Scientist: The target is the hemerythrin-like domain-containing protein from Cyanophyceae.
Target sequence: MVATLDDTKRSAIAMEIADLKALQELLIATEEKLQPAVSGDTEISDRLNDFIRDDRENLAVIQEVLAKFDGGSVQPRDNIRQYIDQVNRLMDGTELTLYQKVSAYERIKHQAVMTGLIVHKASQVVGEDVKEAIGSLNQVNFKNRAHQEQLKGVMEVLGTRELTGKDPDQSVWARTQDAVAAVRGMFEGLTQ
Starting binder, the first parent sequence: SRALDLEIRELSQKIEMMDKLIAGLRGMLRDLEAQFRQAERDGDEDARADALFTIRYLRSEMAGLIAERDAFVQRRAEVRAERAQ

This is the structural model for those sequences.
């Protein structure tokens, strides 16, 4: 329990962390639903397996952090639950193509990244107890940001295939530019 | 103090993450250098020129990223020095 934070601030931060937990659970569920659809592409399938492993580790870290604020009983807010329901309907349905489902999945990563950023920024201004309590979320935030950057490449492949029947330019130059851009994006997240 | 200890911990986590990202690019650089040498052996001038251009680009970008990482190492050393007082 973070004892030095007043009850109102502690409750607000706990709700953000509960939202992050729910988003992390949705990420894992969505990744598991996508696995069969990408099994024929070894590179994409291996990437998704790495994401699932990381996201399971992230969920455990989030649960430990949330317990410090109220013992883990706080529920996600209504707008997050509604968002989760919408995503599940889309993933379970047949309205979206594979590319469109992966695009919706990338938006879950974006939401998780932003939620983690807000908790991190709040910790910088409310006190050292909170900063210490949420410190392990730094690795969660980094991994979610890294996954989001890596998904750009996955969406490029899937989107180009859907539009043209062909994979995108695989030149060493193009792939190197993409890798550098992804690393720069991840560095920007670390300098915040 | 506690504030300085927390800053050192956070800087150390960031440096570790930066090092992993740079190591990935070093791996790409090694692969590109091998591709350049293969293109030389094959007499494939287009592949050689493409690899060389890409190698130069990657080295330049990595130098900038390493400089950013080194700034965090320097900041950590400064905080450690302050903590020791």
Structures and outcomes alike are computed here: a model's score for the predicted interface, not a lab assay, decides whether a change counts as better or worse.

Scientist: Start with L25W + F53L. In the parent sequence, the binder's L25, on its first helix, packs against the target's V183, and its F53, on the second helix, lies against the target's W173. Does this pair make the binder bind the target better?

Colleague: No, it is predicted to bind much worse. The model can't settle on a placement for this binder, so there are no new contacts to read. The extra bulk of tryptophan at 25 may be hard to fit beside V183, but the two changes come together and neither can be blamed alone.

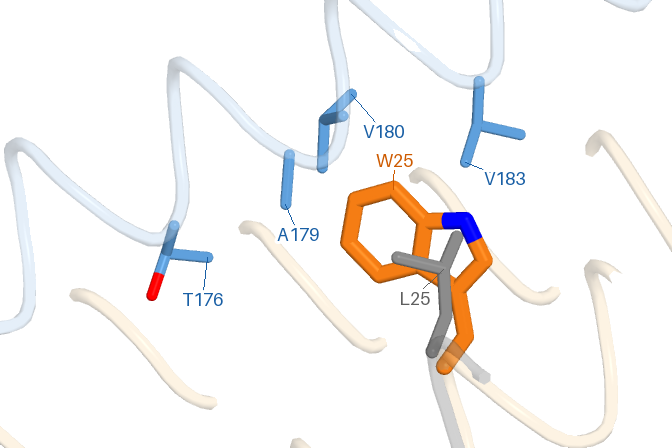
L25W, with the old side chain in gray, the new one in orange and the target's T176, A179, V180 and V183 in blue, the variant laid onto the earlier design's pose. Throughout, dashed lines are the polar contacts of just the one model drawn; the text follows the consensus of the predictions, so the two can differ.

Scientist: I need a binder at least as good as the parent sequence, which is still the starting one. L65, on the binder's second helix, packs on the target's V183, R184 and F187. Does the L65D design clear that bar?

Colleague: No, it is predicted to fall far short. The binding pose is no longer reliable, and this time a single change is responsible. Aspartate probably puts a negative charge against the nonpolar V183 and F187, and having the target's R184 close by doesn't seem to make up for it.

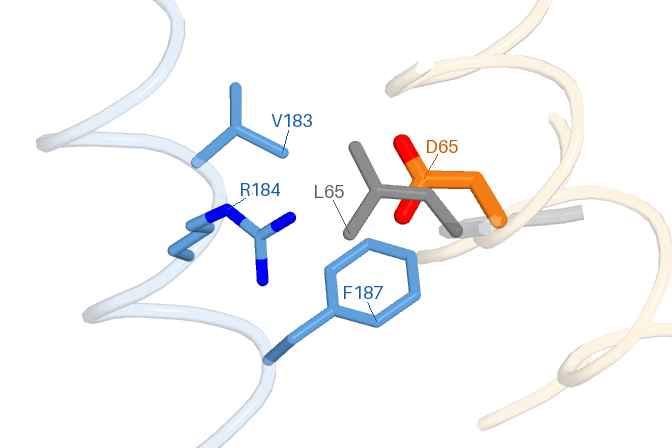
L65D beside the target's V183, R184 and F187, with the variant laid onto the earlier design's pose.

Scientist: Same parent, same position, opposite charge: L65R + E68F. The binder's E68 sits one turn further along the second helix and packs on the target's F187. Is binding worse or better with the pair?

Colleague: Worse, and by a large margin in the prediction. Again the model gives no pose worth interpreting. Arginine at 65 would bring a positive charge towards the target's R184, which is a plausible cause, though E68F could share the blame.

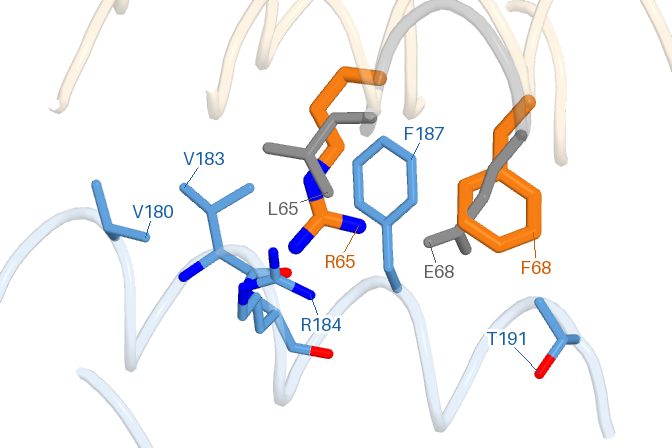
L65R + E68F near the target's V180, V183, R184, F187 and T191, with the variant laid onto the earlier design's pose.

Scientist: Now a nonpolar swap at that position, L65F, still on the starting sequence. Does it make the binder bind the target better?

Colleague: No, predicted binding stays about the same. F65 keeps the leucine's contacts with V183, R184 and F187 and adds the target's V180. The likely reading is that this patch accepts a large nonpolar side chain, whether or not it is aromatic. The change is not carried forward.

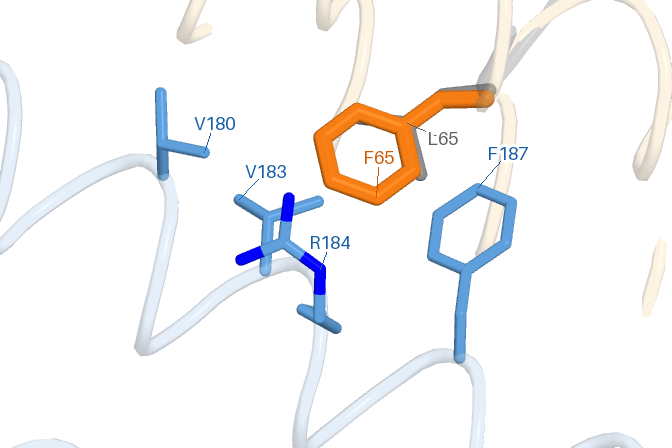
L65F with the target's V180, V183, R184 and F187.

Scientist: Next, K14R + Y57S. The binder's K14, on the first helix, packs on the target's L190, and its side chain hydrogen-bonds to that residue's backbone. Y57, on the second helix, packs on the target's W173, T176, Q177 and V180. Does this design at least equal the parent sequence?

Colleague: No, it is predicted to fall far short, with no dependable pose. K14R keeps the positive charge, while Y57S swaps a large aromatic side chain for a very small one. That makes Y57S the likelier culprit, but the pair doesn't prove it.

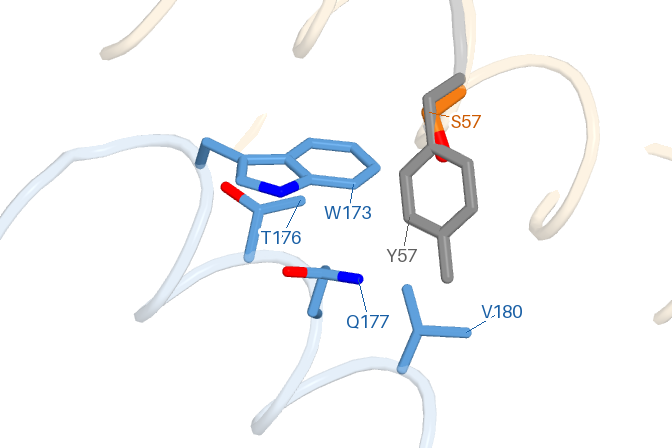
Y57S beside the target's W173, T176, Q177 and V180, with the variant laid onto the earlier design's pose.

Scientist: Two changes on the first helix: L6N + M17V. L6 packs on the target's E128, K131 and E132, and M17 on its Q139, F142 and L190. Is binding to the target worse or better?

Colleague: Worse, according to the prediction, though the binder keeps a readable pose. N6 hydrogen-bonds to the target's E128 and still packs on E132, but loses K131. V17 keeps only F142. Both new side chains are smaller, so lost packing probably outweighs the new hydrogen bond; how the loss divides between them is unknown.

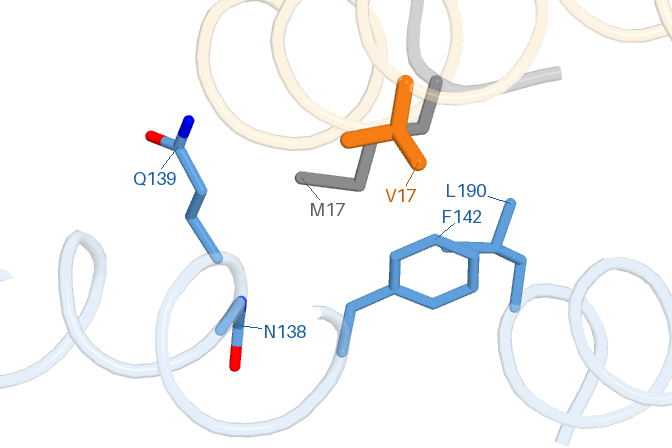
M17V near the target's N138, Q139, F142 and L190.

Scientist: The parent is still the starting sequence. What about K14I + L32Q? K14 has its packing and hydrogen bond at the target's L190, and L32, near the end of the binder's first helix, packs on the target's V172. Does the pair improve binding?

Colleague: No, it is predicted to bind much worse, and the pose is lost. Isoleucine can't make the lysine's side-chain hydrogen bond, and glutamine puts a polar group where leucine met a valine. Either could hurt, and this design can't say which does.

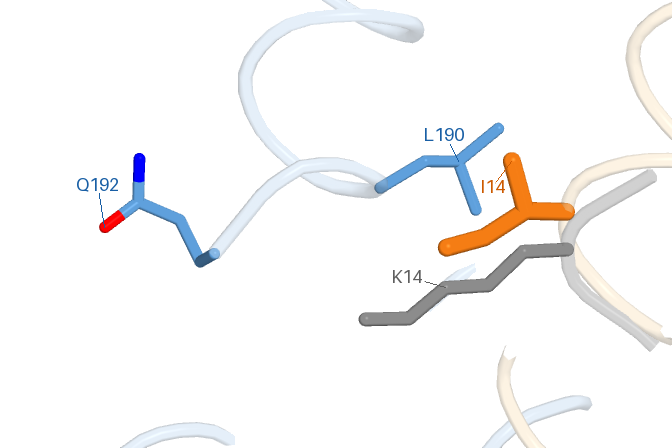
K14I near the target's L190 and Q192, with the variant laid onto the earlier design's pose.

Scientist: Then R2A + L32K. R2, at the start of the binder's first helix, packs on the target's E128 and D129 and forms salt bridges with D129 and E132. L32 again faces V172. Would this one hold level with the parent sequence?

Colleague: No, the prediction puts it far below, with no trustworthy placement. Alanine can't form the salt bridges to the target's acidic residues, and lysine brings a charge to a nonpolar contact. Both losses are plausible causes, and they aren't separated here.

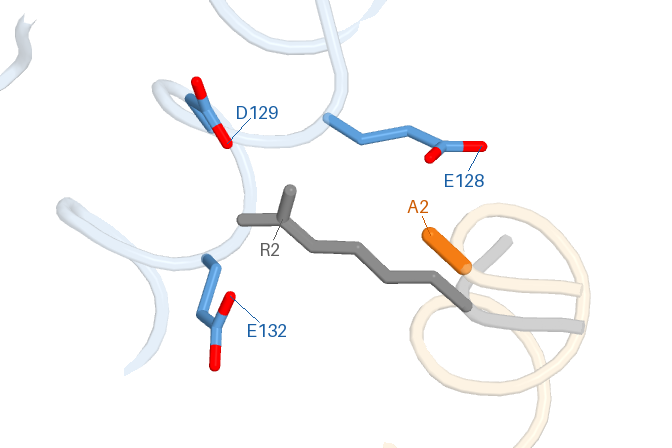
R2A beside the target's E128, D129 and E132, with the variant laid onto the earlier design's pose.

Scientist: R2A comes up again, now as R2A + M28K. The binder's M28, on the first helix, packs on the target's T176 and A179. Better or worse binding?

Colleague: Much worse, as predicted, and once more the model has no firm pose. The salt bridges from R2 are gone again, and lysine's charge is probably a poor match for a small nonpolar residue like A179. R2A is now in two failing pairs, which is suggestive but not a test of it alone.

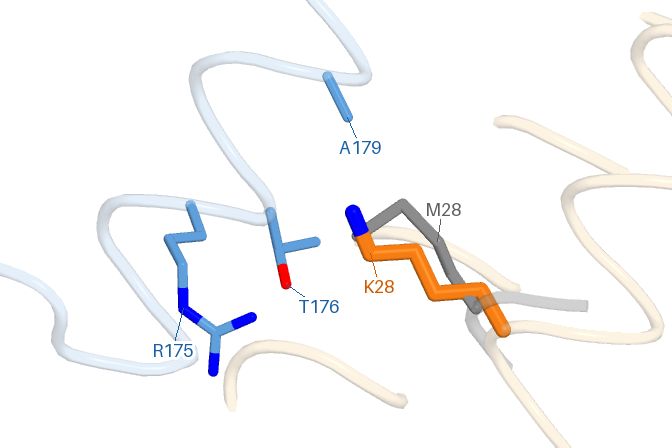
M28K near the target's R175, T176 and A179, with the variant laid onto the earlier design's pose.

Scientist: A3Y + K14A, on the same parent. A3, early in the binder's first helix, uses its backbone to hydrogen-bond to the target's E128, and K14 is the lysine at L190. Does that make a better binder?

Colleague: No, predicted binding drops a long way, and the interface can't be read with any confidence. A3Y adds a lot of bulk close to the target, while K14A removes the side chain that hydrogen-bonds to L190's backbone. Either is a reasonable suspect, and the pair leaves it open.

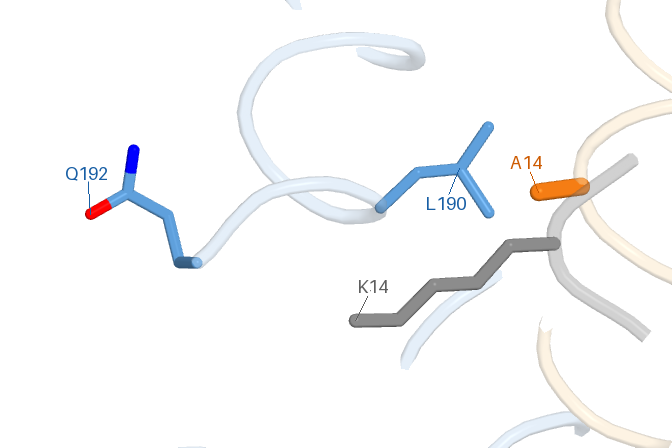
K14A near the target's L190 and Q192.

Scientist: Here is position 57 on its own: Y57Q. The tyrosine packs on the target's W173, T176, Q177 and V180. Does this design clear the bar set by the parent sequence?

Colleague: No, it is expected to fall far short, and the pose goes with it. Since nothing else changes, the effect belongs to position 57. Glutamine is polar but has no aromatic ring, so the ring's packing against W173 and its neighbors probably matters a great deal.

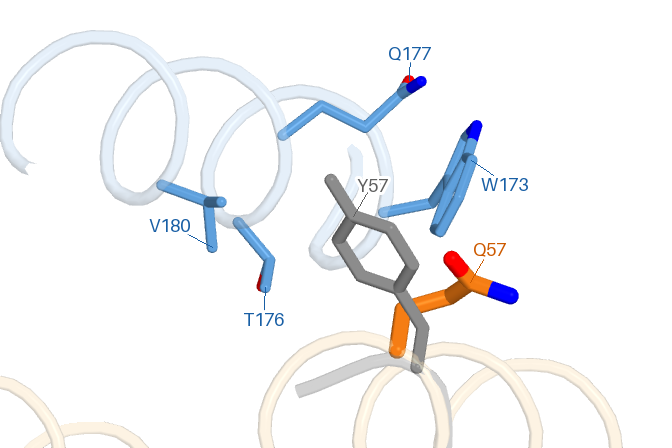
Y57Q beside the target's W173, T176, Q177 and V180, with the variant laid onto the earlier design's pose.

Scientist: Then keep the ring: Y57F + E61Y. E61, one turn further along the binder's second helix, packs on the target's V180 and forms a salt bridge with its R184. Worse or better?

Colleague: Worse again, by a wide margin in the prediction, and without a usable pose. Phenylalanine gives up only tyrosine's hydroxyl, whereas E61Y removes the negative charge that pairs with R184. The second loss looks more serious, but this pair can't confirm it.

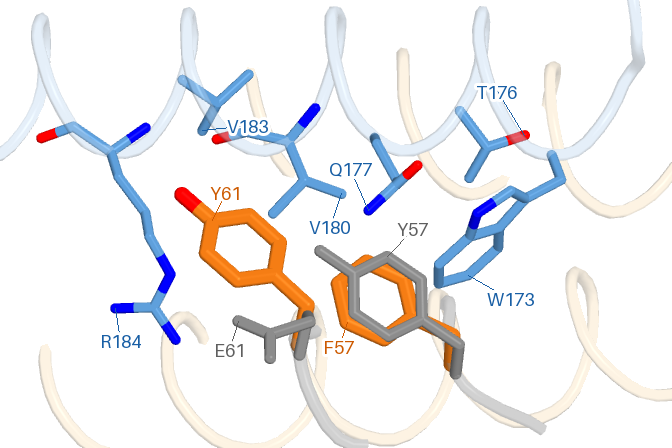
Y57F + E61Y near the target's W173, T176, Q177, V180, V183 and R184, with the variant laid onto the earlier design's pose.

Scientist: So test 61 alone, with E61I. Isoleucine could still pack on the target's V180, but it carries no charge for R184. Does binding improve?

Colleague: No, it is predicted to be much worse, and the model loses the pose. This result does belong to one position. The likely reason is the lost salt bridge, which a nonpolar side chain can't replace.

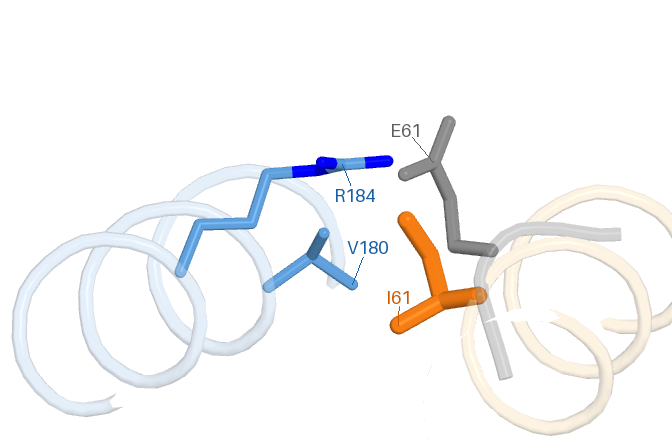
E61I near the target's V180 and R184, with the variant laid onto the earlier design's pose.

Scientist: Now F53R + L65F, still on the starting sequence. F53 packs on the target's W173, and L65 on its V183, R184 and F187. Is this design at least as good as the parent sequence?

Colleague: Yes, and it is predicted to surpass it. R53 still packs on W173, and F65 again adds V180. Elsewhere, the binder's R9 gains a hydrogen bond to the backbone of the target's K131. L65F alone left the prediction unchanged, so F53R probably contributes, perhaps because arginine can lie against an aromatic ring, though F53R isn't tested by itself. Both changes are carried forward into a new parent.

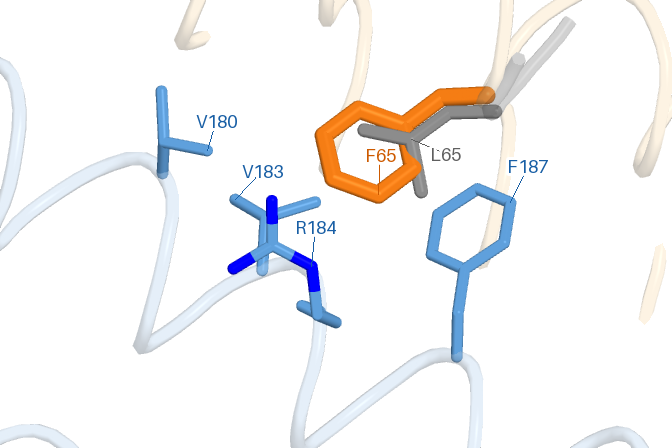
L65F with the target's V180, V183, R184 and F187.

Scientist: On that new parent, M17F. M17 now packs on the target's N138, Q139, F142 and L190. Is binding worse or better?

Colleague: Better, in the prediction. F17 packs on just F142 and L190. Nearby, the binder's R9 now packs on E132 and K14 on F142, while E10 loses its salt bridge with K131, L21 its contact with F142 and F72 its contact with T191. So the contact list doesn't simply grow; the gain may come from placing an aromatic side chain against F142. M17F joins the parent sequence.

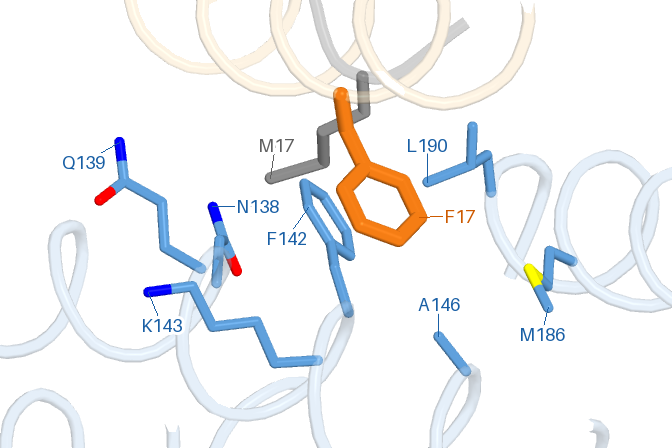
M17F near the target's N138, Q139, F142, K143, A146, M186 and L190.

Scientist: Next, E16D + E68L on the updated parent. E16, on the first helix, makes only slight contact with the target's Q139, and E68, on the second, packs on F187. Does this make the binder bind better?

Colleague: Yes, predicted binding goes up. D16 has no lasting contact with the target, while L68 still packs on F187. The binder's L21 loses its contact with V183. A nonpolar leucine probably suits F187 better than a charged glutamate does, but E16D comes with it, so the credit isn't settled. Both changes are kept.

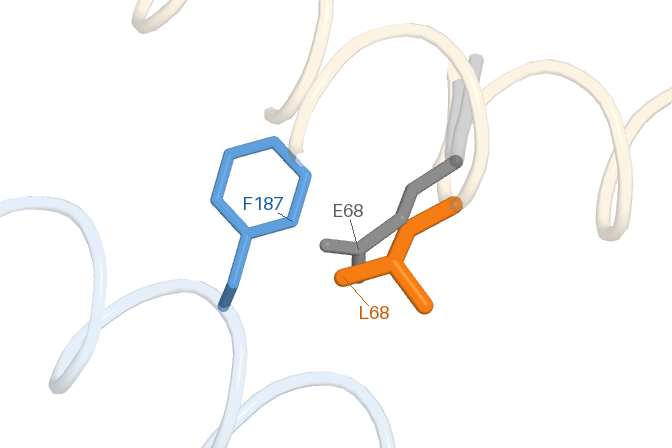
E68L beside the target's F187.

Scientist: With that as the parent sequence, try K14I + L58R. K14 packs on the target's F142 and L190 and hydrogen-bonds to L190's backbone. L58, on the binder's second helix, packs on T176. Does the design match the parent?

Colleague: No, it is predicted to fall far short, and the binder moves to a different place on the target. There, I14 packs on L117, I118 and K121, and R58 forms a salt bridge with the target's D78 but sits near the like charge of R81. The old site probably suffers from losing lysine's hydrogen bond, leucine's nonpolar contact, or both.

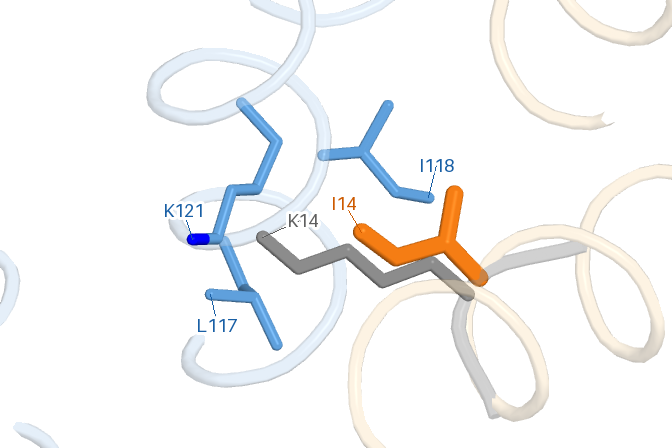
K14I near the target's L117, I118 and K121, with the old binder laid onto the new pose.

Scientist: And R69F, on the same parent? R69 is on the binder's second helix and only grazes the target's F187. Better or worse?

Colleague: Neither; predicted binding is unchanged. F69 makes no lasting contact with the target. The original residue did little there, so there was probably little to lose. The change isn't adopted.

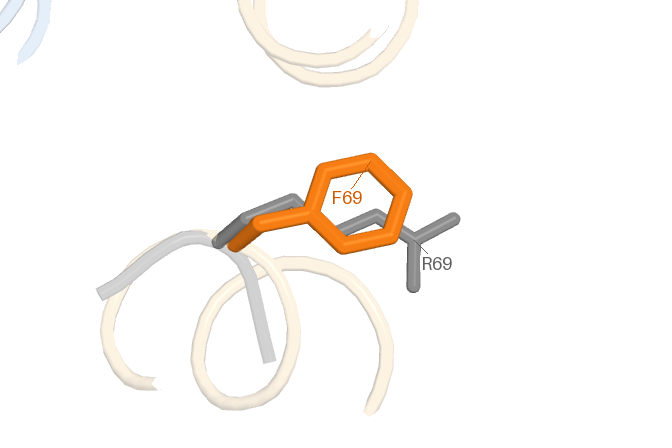
R69F, with no target residue close enough to be drawn.

Scientist: Which design comes out on top, then?

Colleague: The one carrying E16D + M17F + F53R + L65F + E68L, which is predicted to be far better than the starting binder.
Best design: SRALDLEIRELSQKIDFMDKLIAGLRGMLRDLEAQFRQAERDGDEDARADALRTIRYLRSEMAGFIALRDAFVQRRAEVRAERAQ

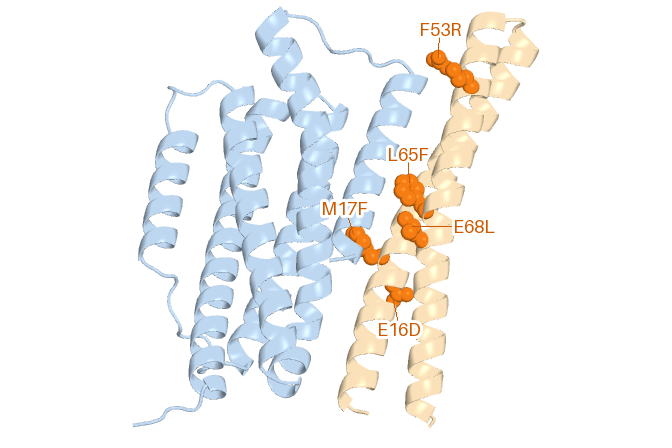
The whole final complex, with the target in pale blue, the binder in pale orange and the side chains that differ from the start as orange spheres.

Scientist: What does this target want from a binder?

Colleague: The predictions favor two helices that pair nonpolar packing with a few well-placed charges. The clearest evidence comes from single changes. Position 57 wants its tyrosine, facing the target's W173, T176, Q177 and V180: glutamine fails there alone, and serine and phenylalanine fail in pairs. Position 61 wants glutamate for the target's R184, since isoleucine fails alone. Position 65 wants a large nonpolar side chain: leucine and phenylalanine do equally well, while aspartate fails alone and arginine fails in a pair. Position 17 favors phenylalanine, against F142 and L190.

Other lessons are less certain. Arginine at 53, against W173, and leucine at 68, against F187, both arrive in improved pairs. Keeping lysine at 14 looks wise, because arginine, isoleucine and alanine all appear in failing designs, though never alone. The same caution applies to arginine at 2, facing D129 and E132, and to nonpolar residues at 28 and 32.

What to avoid, on these predictions, is a charge pressed into the nonpolar patch around V183 and F187, the loss of the partner for R184, or a small or ringless side chain in place of Y57. Position 69 seems to matter little, so it is a poor place to look for gains.